Binder design against the helicase domain of Cucumber mosaic virus replication protein 1a

The surface in question lies on the C-terminal helicase domain of replication protein 1a from Cucumber mosaic virus. It is formed by the start of the chain, the helices and loop that follow, and two later helical stretches, and it mixes aliphatic and aromatic side chains with arginines and other polar residues. An 87-residue minibinder covers it, mainly with its first and third helices.

Target sequence: DTTFRSPQDVVPLVRLMATKALPKGTHSKYTKWVSQSKVKRSVTSRAIASVTLVDLDSSRFYITMTQADKASLISRAKEMNLPKTFWNERIKTVHESQGISEDHVTLVRLKSTKCDLFKQFSYCLVALTRHKVTFRYEYCGVLNGDLIAECVARA

Starting binder sequence: GESEEERPPREMRANLIREEIRELREFLRRNRLSRRQRREAEEYIREAERLLREAERGENIKDLIYRFIILYLRTDGLFRAYEEANQ

Predicted starting complex, target first:
């Protein structure tokens, strides 16, 4: 059967992300925090030295927080002679990805400069919940204020 | 080139809640649930609908985020409990 929701290993990551985004002393009355279950891992991350190391693959959907990173990734796809349909349809920003669900998603962050979107829970949750099978986070440099990196890259 | 995607966070929050409602409604339609499970899913839909109205109005943002996260986690727990019981 097709899953109704993101793979189950995303749940503890959402919980961890929530603890960083919520005020301290958040009331626990309505909360039953679920221990990380023993389910297949769907989420991975890796640090990369540059955009040339991004694993561009026609089976994957690529998302970026910013239009600048999207443009850089498209430029890389052109350098690799990937088809125009690939970069037109399979490289989107997180905002553009709303309502889209794909088996294999890669989030790419190419600039390490500050970006408020990586601090916003709603954007990070959208990014982390687009995949049905695998999610990869590939990022350059040292990251500050990145809710996804703080929760996912250590796993 | 423009470095950041711009859209009001209100819209992003509302879209997340709409997805939650859709998933809960699909869960109800696709599965033979116990009376307790059905009531639980229907309760979650009602809470999600309240959250959606608040999100669309831009009200109580911190509380709304907290309530949505709790709802998201509880919905996942319901789905998981059903799936495990049917394995």
């Amino acid at each position: 059967d097709t899953t109704f929701r993101s793979p189950q290993d995303v749940v503890p990551l959402v919980r961890l992300m929530a603890t960083k985004a919520l005020p301290k002393g958040t009331h626990s009355k309505y909360t039953k925090w679920v221990s990380q279950s023993k389910v297949k891992r769907s989420v991975t991350s890796r640090a990369i030295a540059s955009v040339t190391l991004v694993d561009l693959d026609s089976s994957r959907f690529y998302i970026t927080m910013t239009q600048a990173d999207k443009a850089s990734l498209i430029s890389r796809a052109k350098e690799m002679n990937l088809p125009k349909t690939f970069w037109n349809e399979r490289i989107k920003t997180v905002h553009e990805s709303q309502g889209i669900s794909e088996d294999h998603v890669t989030l790419v962050r190419l600039k390490s400069t500050k970006c408020d979107l990586f601090k916003q829970f709603s954007y990070c949750l959208v990014a982390l919940t687009r995949h049905k099978v695998t999610f990869r986070y590939e990022y350059c440099g040292v990251l500050n204020g990145d809710l996804i990196a703080e929760c996912v890259a250590r796993a | 080139g423009e470095s950041e995607e711009e859209r009001p966070p209100r819209e992003m929050r509302a879209n997340l809640i709409r997805e939650e409602i859709r998933e809960l409604r699909e869960f109800l339609r696709r599965n033979r649930l116990s009376r307790r499970q059905r009531r639980e899913a229907e309760e979650y839909i009602r809470e999600a609908e309240r959250l959606l109205r608040e999100a669309e109005r831009g009200e109580n943002i911190k509380d709304l985020i907290y309530r949505f996260i709790i709802l998201y986690l509880r919905t996942d727990g319901l789905f998981r409990a059903y799936e495990e019981a049917n394995q």

All structures and binding effects described here are predicted by computation, and none is an experimental finding. In each round, a script makes substitutions in the best design so far, and the variant is compared with that design.

1. The first round pairs F27M with R74F. The binder's Phe27, in the first helix, rests against the target's Phe4, while its Arg74, in the third, has no regular partner. The predicted reading is a loss in affinity, and the starting design stays. The variant has no reliable placement on the target. Losing an aromatic pairing or exposing a new hydrophobic ring could each be costly, but the two cannot be separated.

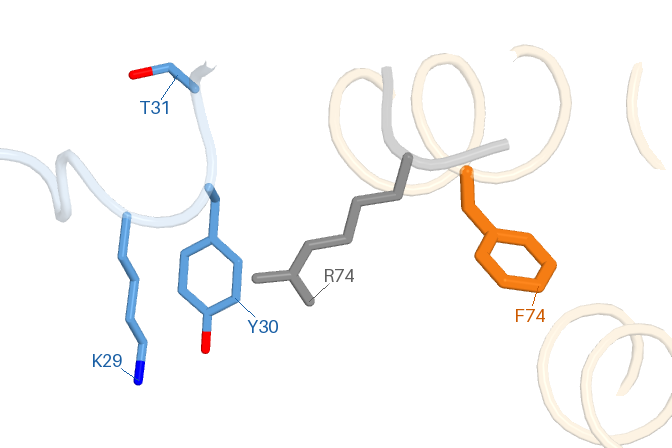
R74F beside the target's Lys29, Tyr30 and Thr31, with the old side chain gray, the new one orange and target residues blue, as in all the close-ups. Only one of the repeated predictions is pictured each time, with dashes for its possible hydrogen bonds; the description keeps to bonds found in a majority of the models.

2. N31D puts a negative charge on a binder loop residue that only grazes the target's Phe4. Modelled against the target, the variant shows essentially no change in affinity and is not kept. Asp31 makes no lasting contact, which suggests that this position contributes little.

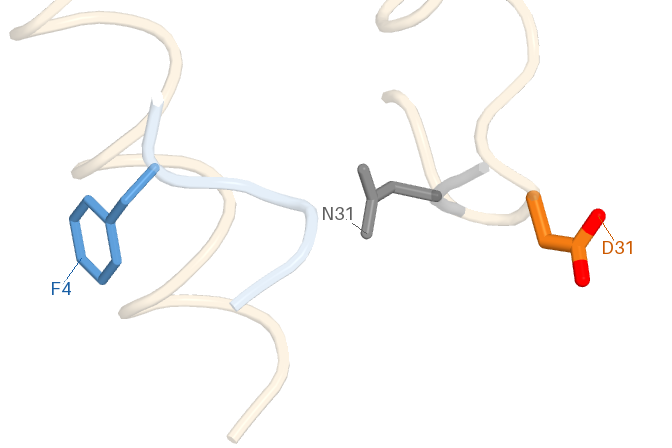
N31D and the target's Phe4.

3. E19Q neutralizes a first-helix glutamate that forms a salt bridge with the target's Arg130. With this substitution, predicted binding stays about where it was, and Glu19 is retained. Gln19 finds no consistent partner, while the binder's Tyr66 gains a hydrogen bond to the backbone of the target's Thr26. Either the bridge is worth little, as exposed ion pairs often are, or the new bond offsets its loss.

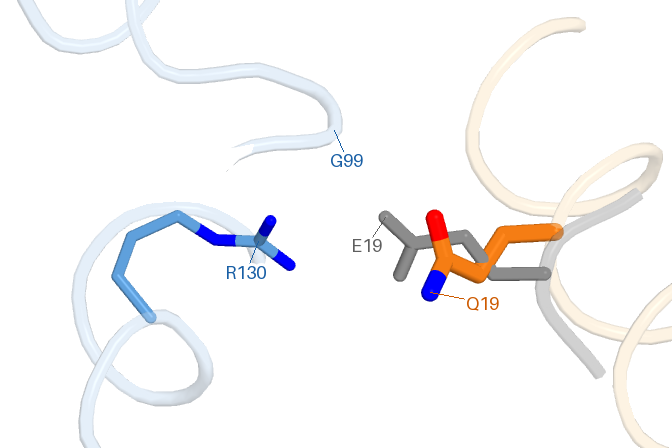
E19Q with the target's Gly99 and Arg130.

4. I69Y alters a third-helix residue that lies against the target's Ala18, Leu22 and Phe121. The calculation points to a gain in affinity, and the variant becomes the best design so far. Tyr69 keeps those partners and also reaches the target's Val14, Arg15 and His27. The longer, flat side chain probably fills space that isoleucine leaves empty, with a hydroxyl suited to polar neighbors.

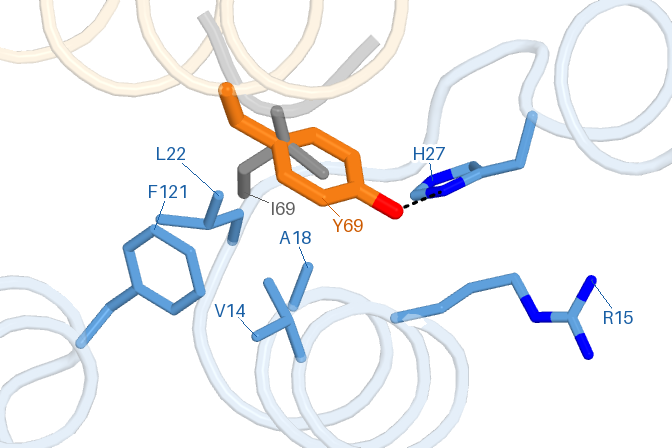
I69Y among the target's Val14, Arg15, Ala18, Leu22, His27 and Phe121.

5. N15G and L16F change adjacent residues in the first helix. Asn15 touches the target's Gln98, and Leu16 sits on its Ser122, Leu125 and Val126. Set against the target, this variant shows a large predicted loss in affinity and is discarded. No dependable binding arrangement emerges. Glycine tends to weaken a helix, and phenylalanine may be too bulky for the leucine's place, so either could be responsible.

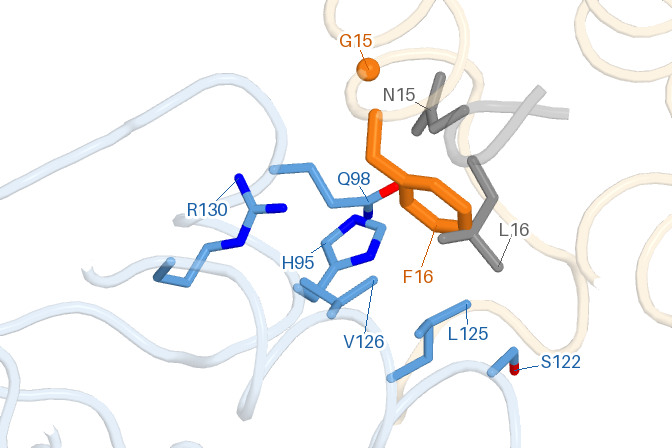
L16F and N15G with the target's His95, Gln98, Ser122, Leu125, Val126 and Arg130.

6. This round combines E19Q with R22E in the first helix. Glu19 pairs with the target's Arg130, and the binder's Arg22 brushes the target's Gly99. Here binding is predicted to become much weaker, and neither substitution is kept. Gln19 only skims the target's Gly99 and Arg130, Glu22 has no stable contact, and the binder's Tyr66 settles against the target's Thr26. Because E19Q alone was neutral in the starting design, suspicion falls on the charge reversal or on the combination, although the contacts do not explain so large an effect.

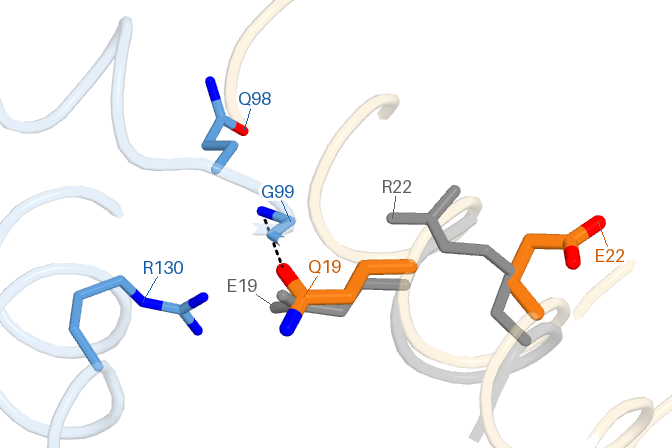
E19Q and R22E near the target's Gln98, Gly99 and Arg130.

7. R13F replaces a first-helix arginine in slight contact with the target's Ser122. The likely result, as computed, is lower affinity, so Arg13 stays. Phe13 merely grazes the target's Phe121 and Ser122. The binder's Glu4, Glu5 and Pro9 pick up contacts, but its Tyr69 leaves the target's Phe121 and its Arg74 leaves the target's Tyr30. The ring appears to bury little surface while unsettling the third helix.

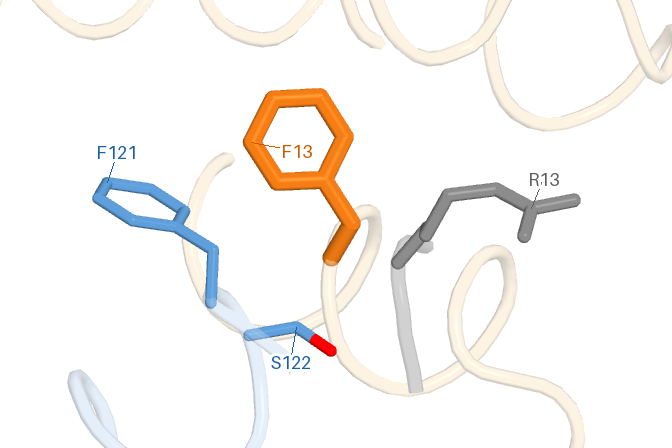
R13F beside the target's Phe121 and Ser122.

8. R22Y is tried together with Y66F. The binder's Arg22 lies just within reach of the target's Gly99, while Tyr66, in the third helix, rests on the target's Gly25 and hydrogen-bonds to the backbone of its Thr26. The variant, modelled on the target, loses affinity and is set aside. Tyr22 finds no regular partner, and Phe66, lacking the hydroxyl, only brushes the target's Leu22 and Thr26. The binder's Glu23 meets the target's Phe4, but its Glu20, Tyr72 and Thr75 all release the target's Arg5. The missing hydrogen bond is a plausible cause, though neither substitution is tested alone.

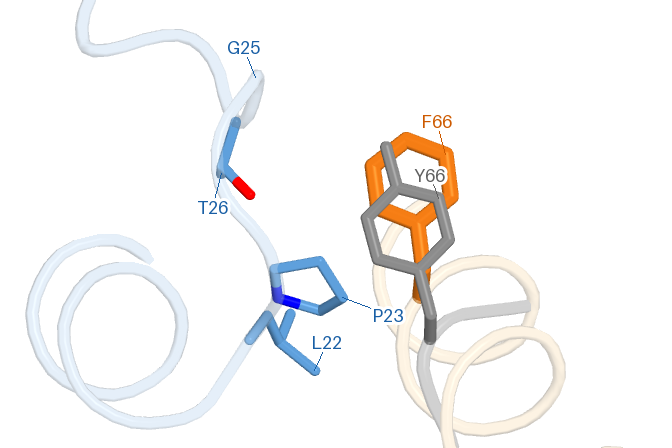
Y66F with the target's Leu22, Pro23, Gly25 and Thr26.

9. M12L and D76Y involve both contacting helices. Met12, in the first, nestles among the target's His95, Gln98, Ser122, Tyr123 and Val126, and Asp76, in the third, touches its Val11. For this pair, predicted binding improves, and both substitutions enter the best design so far. Leu12 keeps the methionine's partners, while Tyr76 spreads over the target's Phe4, Val11 and Val34. The binder's Tyr72 also reaches Phe4, and its Glu23 bonds to the backbone of the target's Arg5, though some contacts of binder residues Arg7, Phe27 and Thr75 lapse. A ring should suit this nonpolar patch better than a carboxylate, but the credit belongs to the pair.

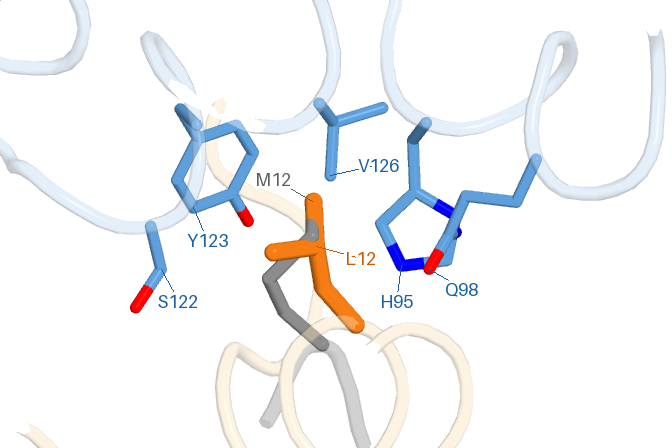
M12L among the target's His95, Gln98, Ser122, Tyr123 and Val126.

10. R80E reverses the charge of a third-helix residue lying against the target's Gln8 and Trp33. The prediction is a steep fall in affinity, and Arg80 is retained. Glu80 hydrogen-bonds to Gln8 but no longer touches Trp33. The binder's Glu20 and Glu23 lose their polar links to the target's Arg5, and its Tyr72 parts from the target's Phe4. Arginine's length and positive charge probably suit the neighboring tryptophan ring in a way that glutamate cannot match.

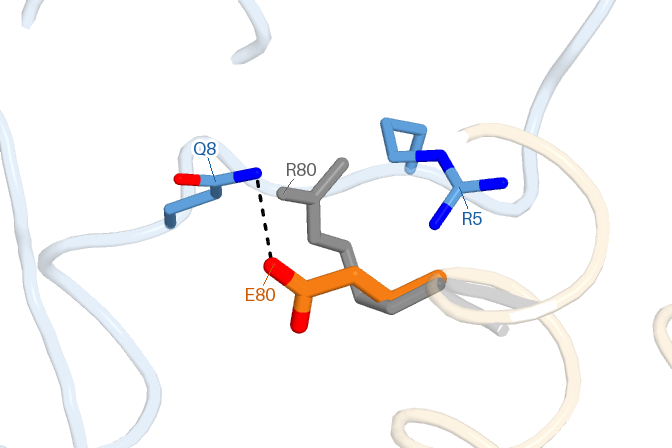
R80E with the target's Arg5 and Gln8, the old binder laid onto the new pose.

11. F79L changes the third-helix residue that covers the target's Thr3 and Phe4. Assessed against the target, the variant has far lower predicted affinity and is dropped. Leu79 holds only Phe4, and the whole binder shifts, separating its Arg7, Leu12 and Asn15 from the target's His95, Ser122 and Gln98, respectively. The broad ring seems to help position the binder, so that its removal is felt across the interface.

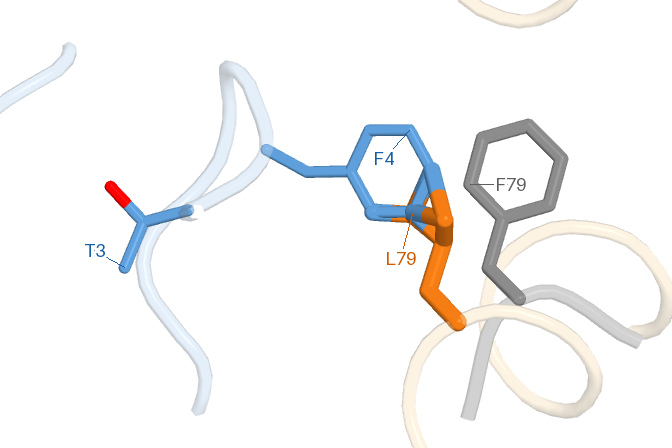
F79L against the target's Thr3 and Phe4.

12. L12A accompanies Y66W. The binder's Leu12 occupies the site between the target's His95, Gln98, Ser122, Tyr123 and Val126, while Tyr66 now only skirts the target loop from Leu22 to His27. With these substitutions, binding is expected to weaken, and neither is carried forward. Ala12 reaches only the target's Tyr123, whereas Trp66 lies against its Leu22, Gly25 and His27. The binder's Pro8 gains a backbone hydrogen bond, but its Glu23, Phe79 and Arg80 each lose a contact. The emptied space at position 12 may outweigh anything the tryptophan adds, though their effects are not isolated.

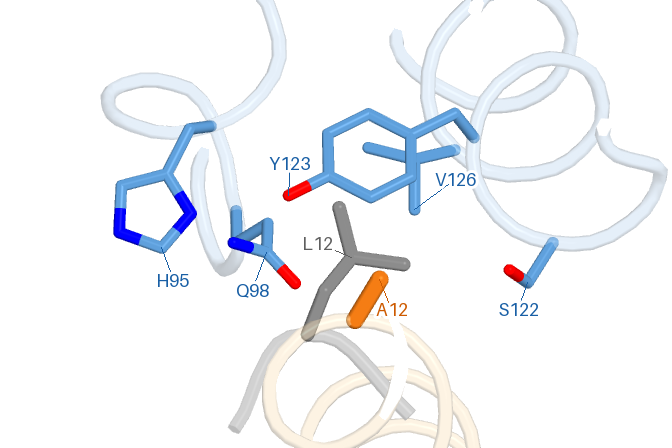
L12A with the target's His95, Gln98, Ser122, Tyr123 and Val126.

13. Y69N and L73I fall one turn apart on the third helix. Tyr69 spans the target's Val14, Arg15, Ala18, Leu22 and Phe121 and now both touches and hydrogen-bonds to its His27, while Leu73 leans on its Tyr30. The computed verdict is a severe loss in affinity, and the variant is rejected. It cannot be placed on the target with confidence. Asparagine is probably too small and polar to replace the ring, and the branching of isoleucine may add to the difficulty.

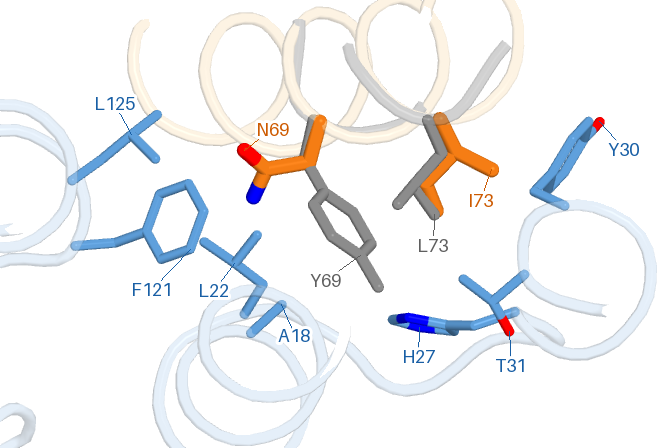
Y69N and L73I near the target's Ala18, Leu22, His27, Tyr30 and Phe121, the variant laid onto the earlier design's pose.

14. Y69W puts a larger ring in the same site, where tyrosine extends from the target's Val14 to its His27 and Phe121. Modelled against the target, this variant loses a great deal of affinity, so Tyr69 remains. Trp69 keeps most of the packing partners but loses His27 and its hydrogen bond. The binder's Tyr72 comes away from the target's Phe4 and Val14, and its Glu23 from the backbone of the target's Arg5. The site apparently selects for shape and a well-placed hydroxyl more than for bulk.

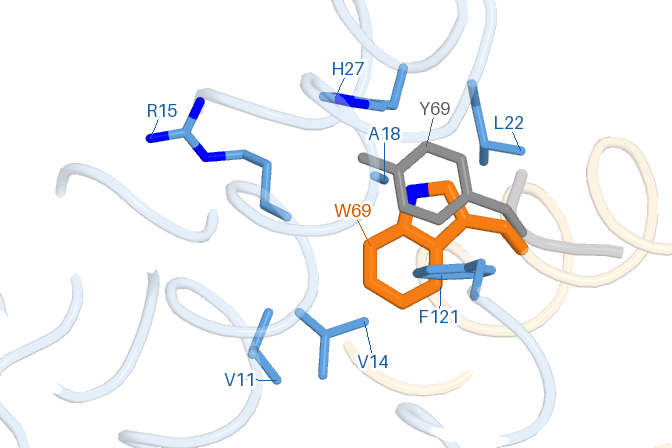
Y69W among the target's Val11, Val14, Arg15, Ala18, Leu22, His27 and Phe121.

15. L16E introduces a charge where the first helix meets the target's Ser122, Leu125 and Val126. In this case predicted binding becomes much worse, and Leu16 is kept. The model finds no trustworthy fit to the target. A carboxylate here would presumably have to shed water with no countercharge to compensate. Together with round 5, this suggests a preference for a medium-sized aliphatic side chain.

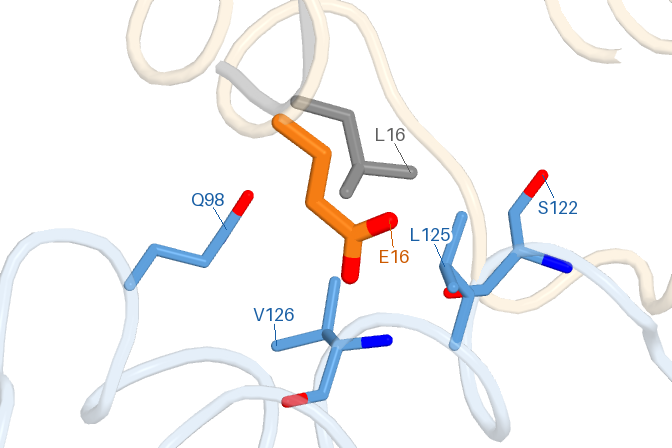
L16E with the target's Gln98, Ser122, Leu125 and Val126, the variant laid onto the earlier design's pose.

16. Y69L exchanges the binder's tyrosine, with its broad packing and its hydrogen bond to the target's His27, for an aliphatic residue. The model indicates a large loss in affinity, and the substitution is not adopted. Leu69 touches only the target's Ala18. The binder's Glu19 pairs with the target's Arg5 and its Thr75 meets the target's Phe4, while its Glu23 loses the bond to the Arg5 backbone. Like the original isoleucine, leucine seems too short to span the site.

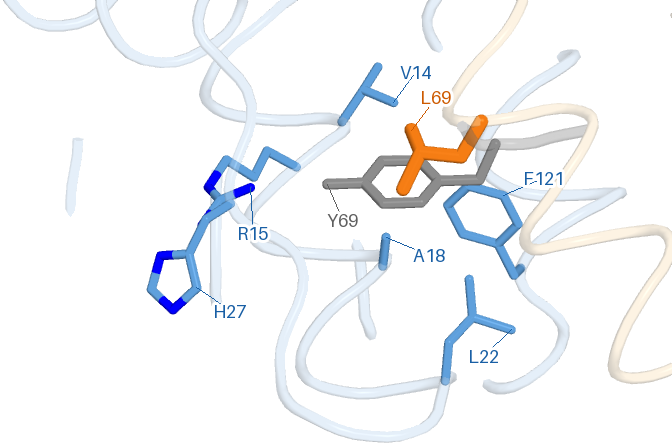
Y69L with the target's Val14, Arg15, Ala18, Leu22, His27 and Phe121.

17. P8R replaces a proline near the start of the first helix that lightly touches the target's His95 and Tyr123. Evaluated against the target, the variant shows a large predicted gain in affinity and becomes the best design so far. Arg8 lies against His95 and hydrogen-bonds to it through its own backbone, while the binder's Arg7 gives up His95 and its Glu83 loses a bond to the backbone of the target's Thr3. Proline has no amide hydrogen and restricts the chain, so the benefit may come as much from freeing the backbone as from adding arginine.

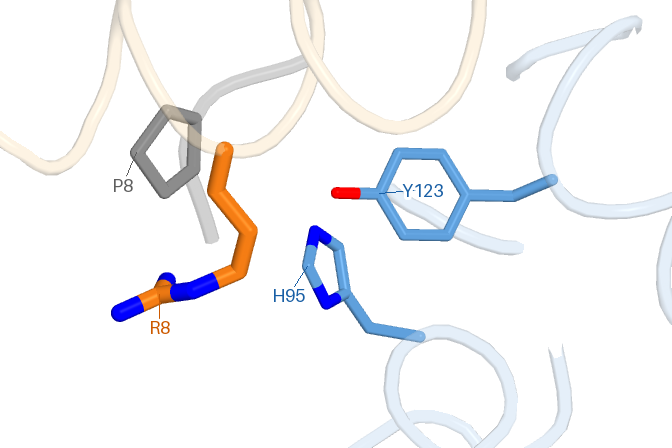
P8R beside the target's His95 and Tyr123.

18. P9E changes the neighboring proline, which makes only a glancing contact with the target's Tyr123. Here binding is predicted to weaken, and Pro9 stays. Glu9 hydrogen-bonds to the target's Gln120 and rests on Tyr123, so the contacts do not account for the loss. This proline may help to shape the beginning of the helix.

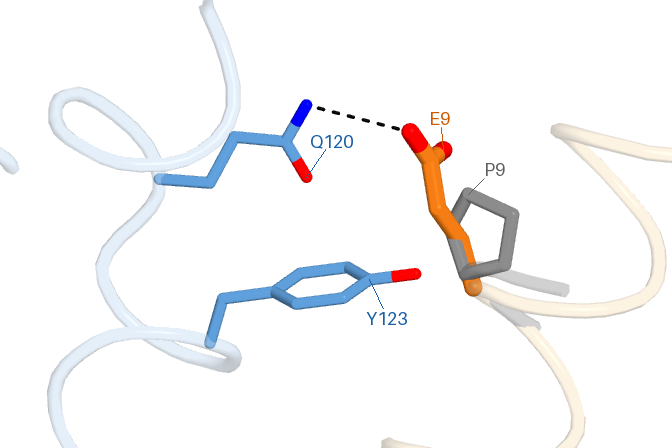
P9E with the target's Gln120 and Tyr123.

The best design overall is that of round 17, which carries P8R, M12L, I69Y and D76Y. Its interface is modelled with confidence, and it is predicted to bind far better than the starting design.

Final binder sequence: GESEEERRPRELRANLIREEIRELREFLRRNRLSRRQRREAEEYIREAERLLREAERGENIKDLIYRFYILYLRTYGLFRAYEEANQ

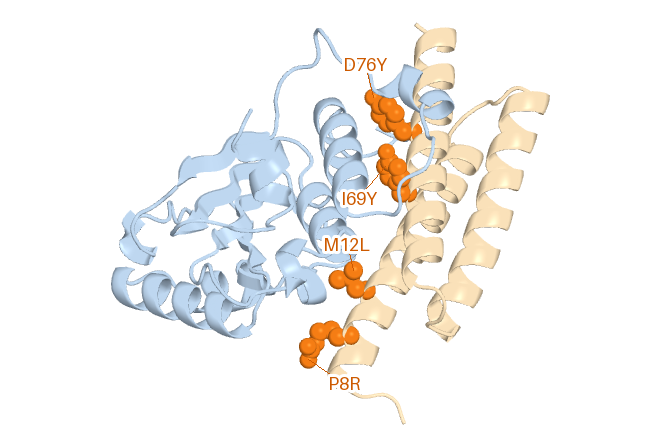
The whole final complex, with the target pale blue, the binder pale orange and the side chains that differ from the start as orange spheres.

On the binder's third helix, the predictions favor aromatic side chains of particular shapes. Position 69 calls for tyrosine, which bridges the target's Val14, Ala18, Leu22 and Phe121 and bonds to its His27; isoleucine, leucine and tryptophan all fare worse. Phe79 suits the target's Thr3 and Phe4 better than leucine does. Tyr76, introduced together with Leu12, covers the target's Phe4, Val11 and Trp33 in the final model, and arginine is preferred to glutamate at position 80, beside the target's Gln8.

On the first helix, the predictions favor leucine at positions 12 and 16, against the target surface around Ser122 and Val126, with arginine in place of proline at position 8 to engage the target's His95 and proline retained at position 9. They argue against a charge at position 16, a phenylalanine at the marginal position 13 and, less certainly, a small residue at position 12. Added hydrogen bonds do not guarantee a predicted gain, and the binder's salt bridge to the target's Arg130 appears less important than close, well-matched packing.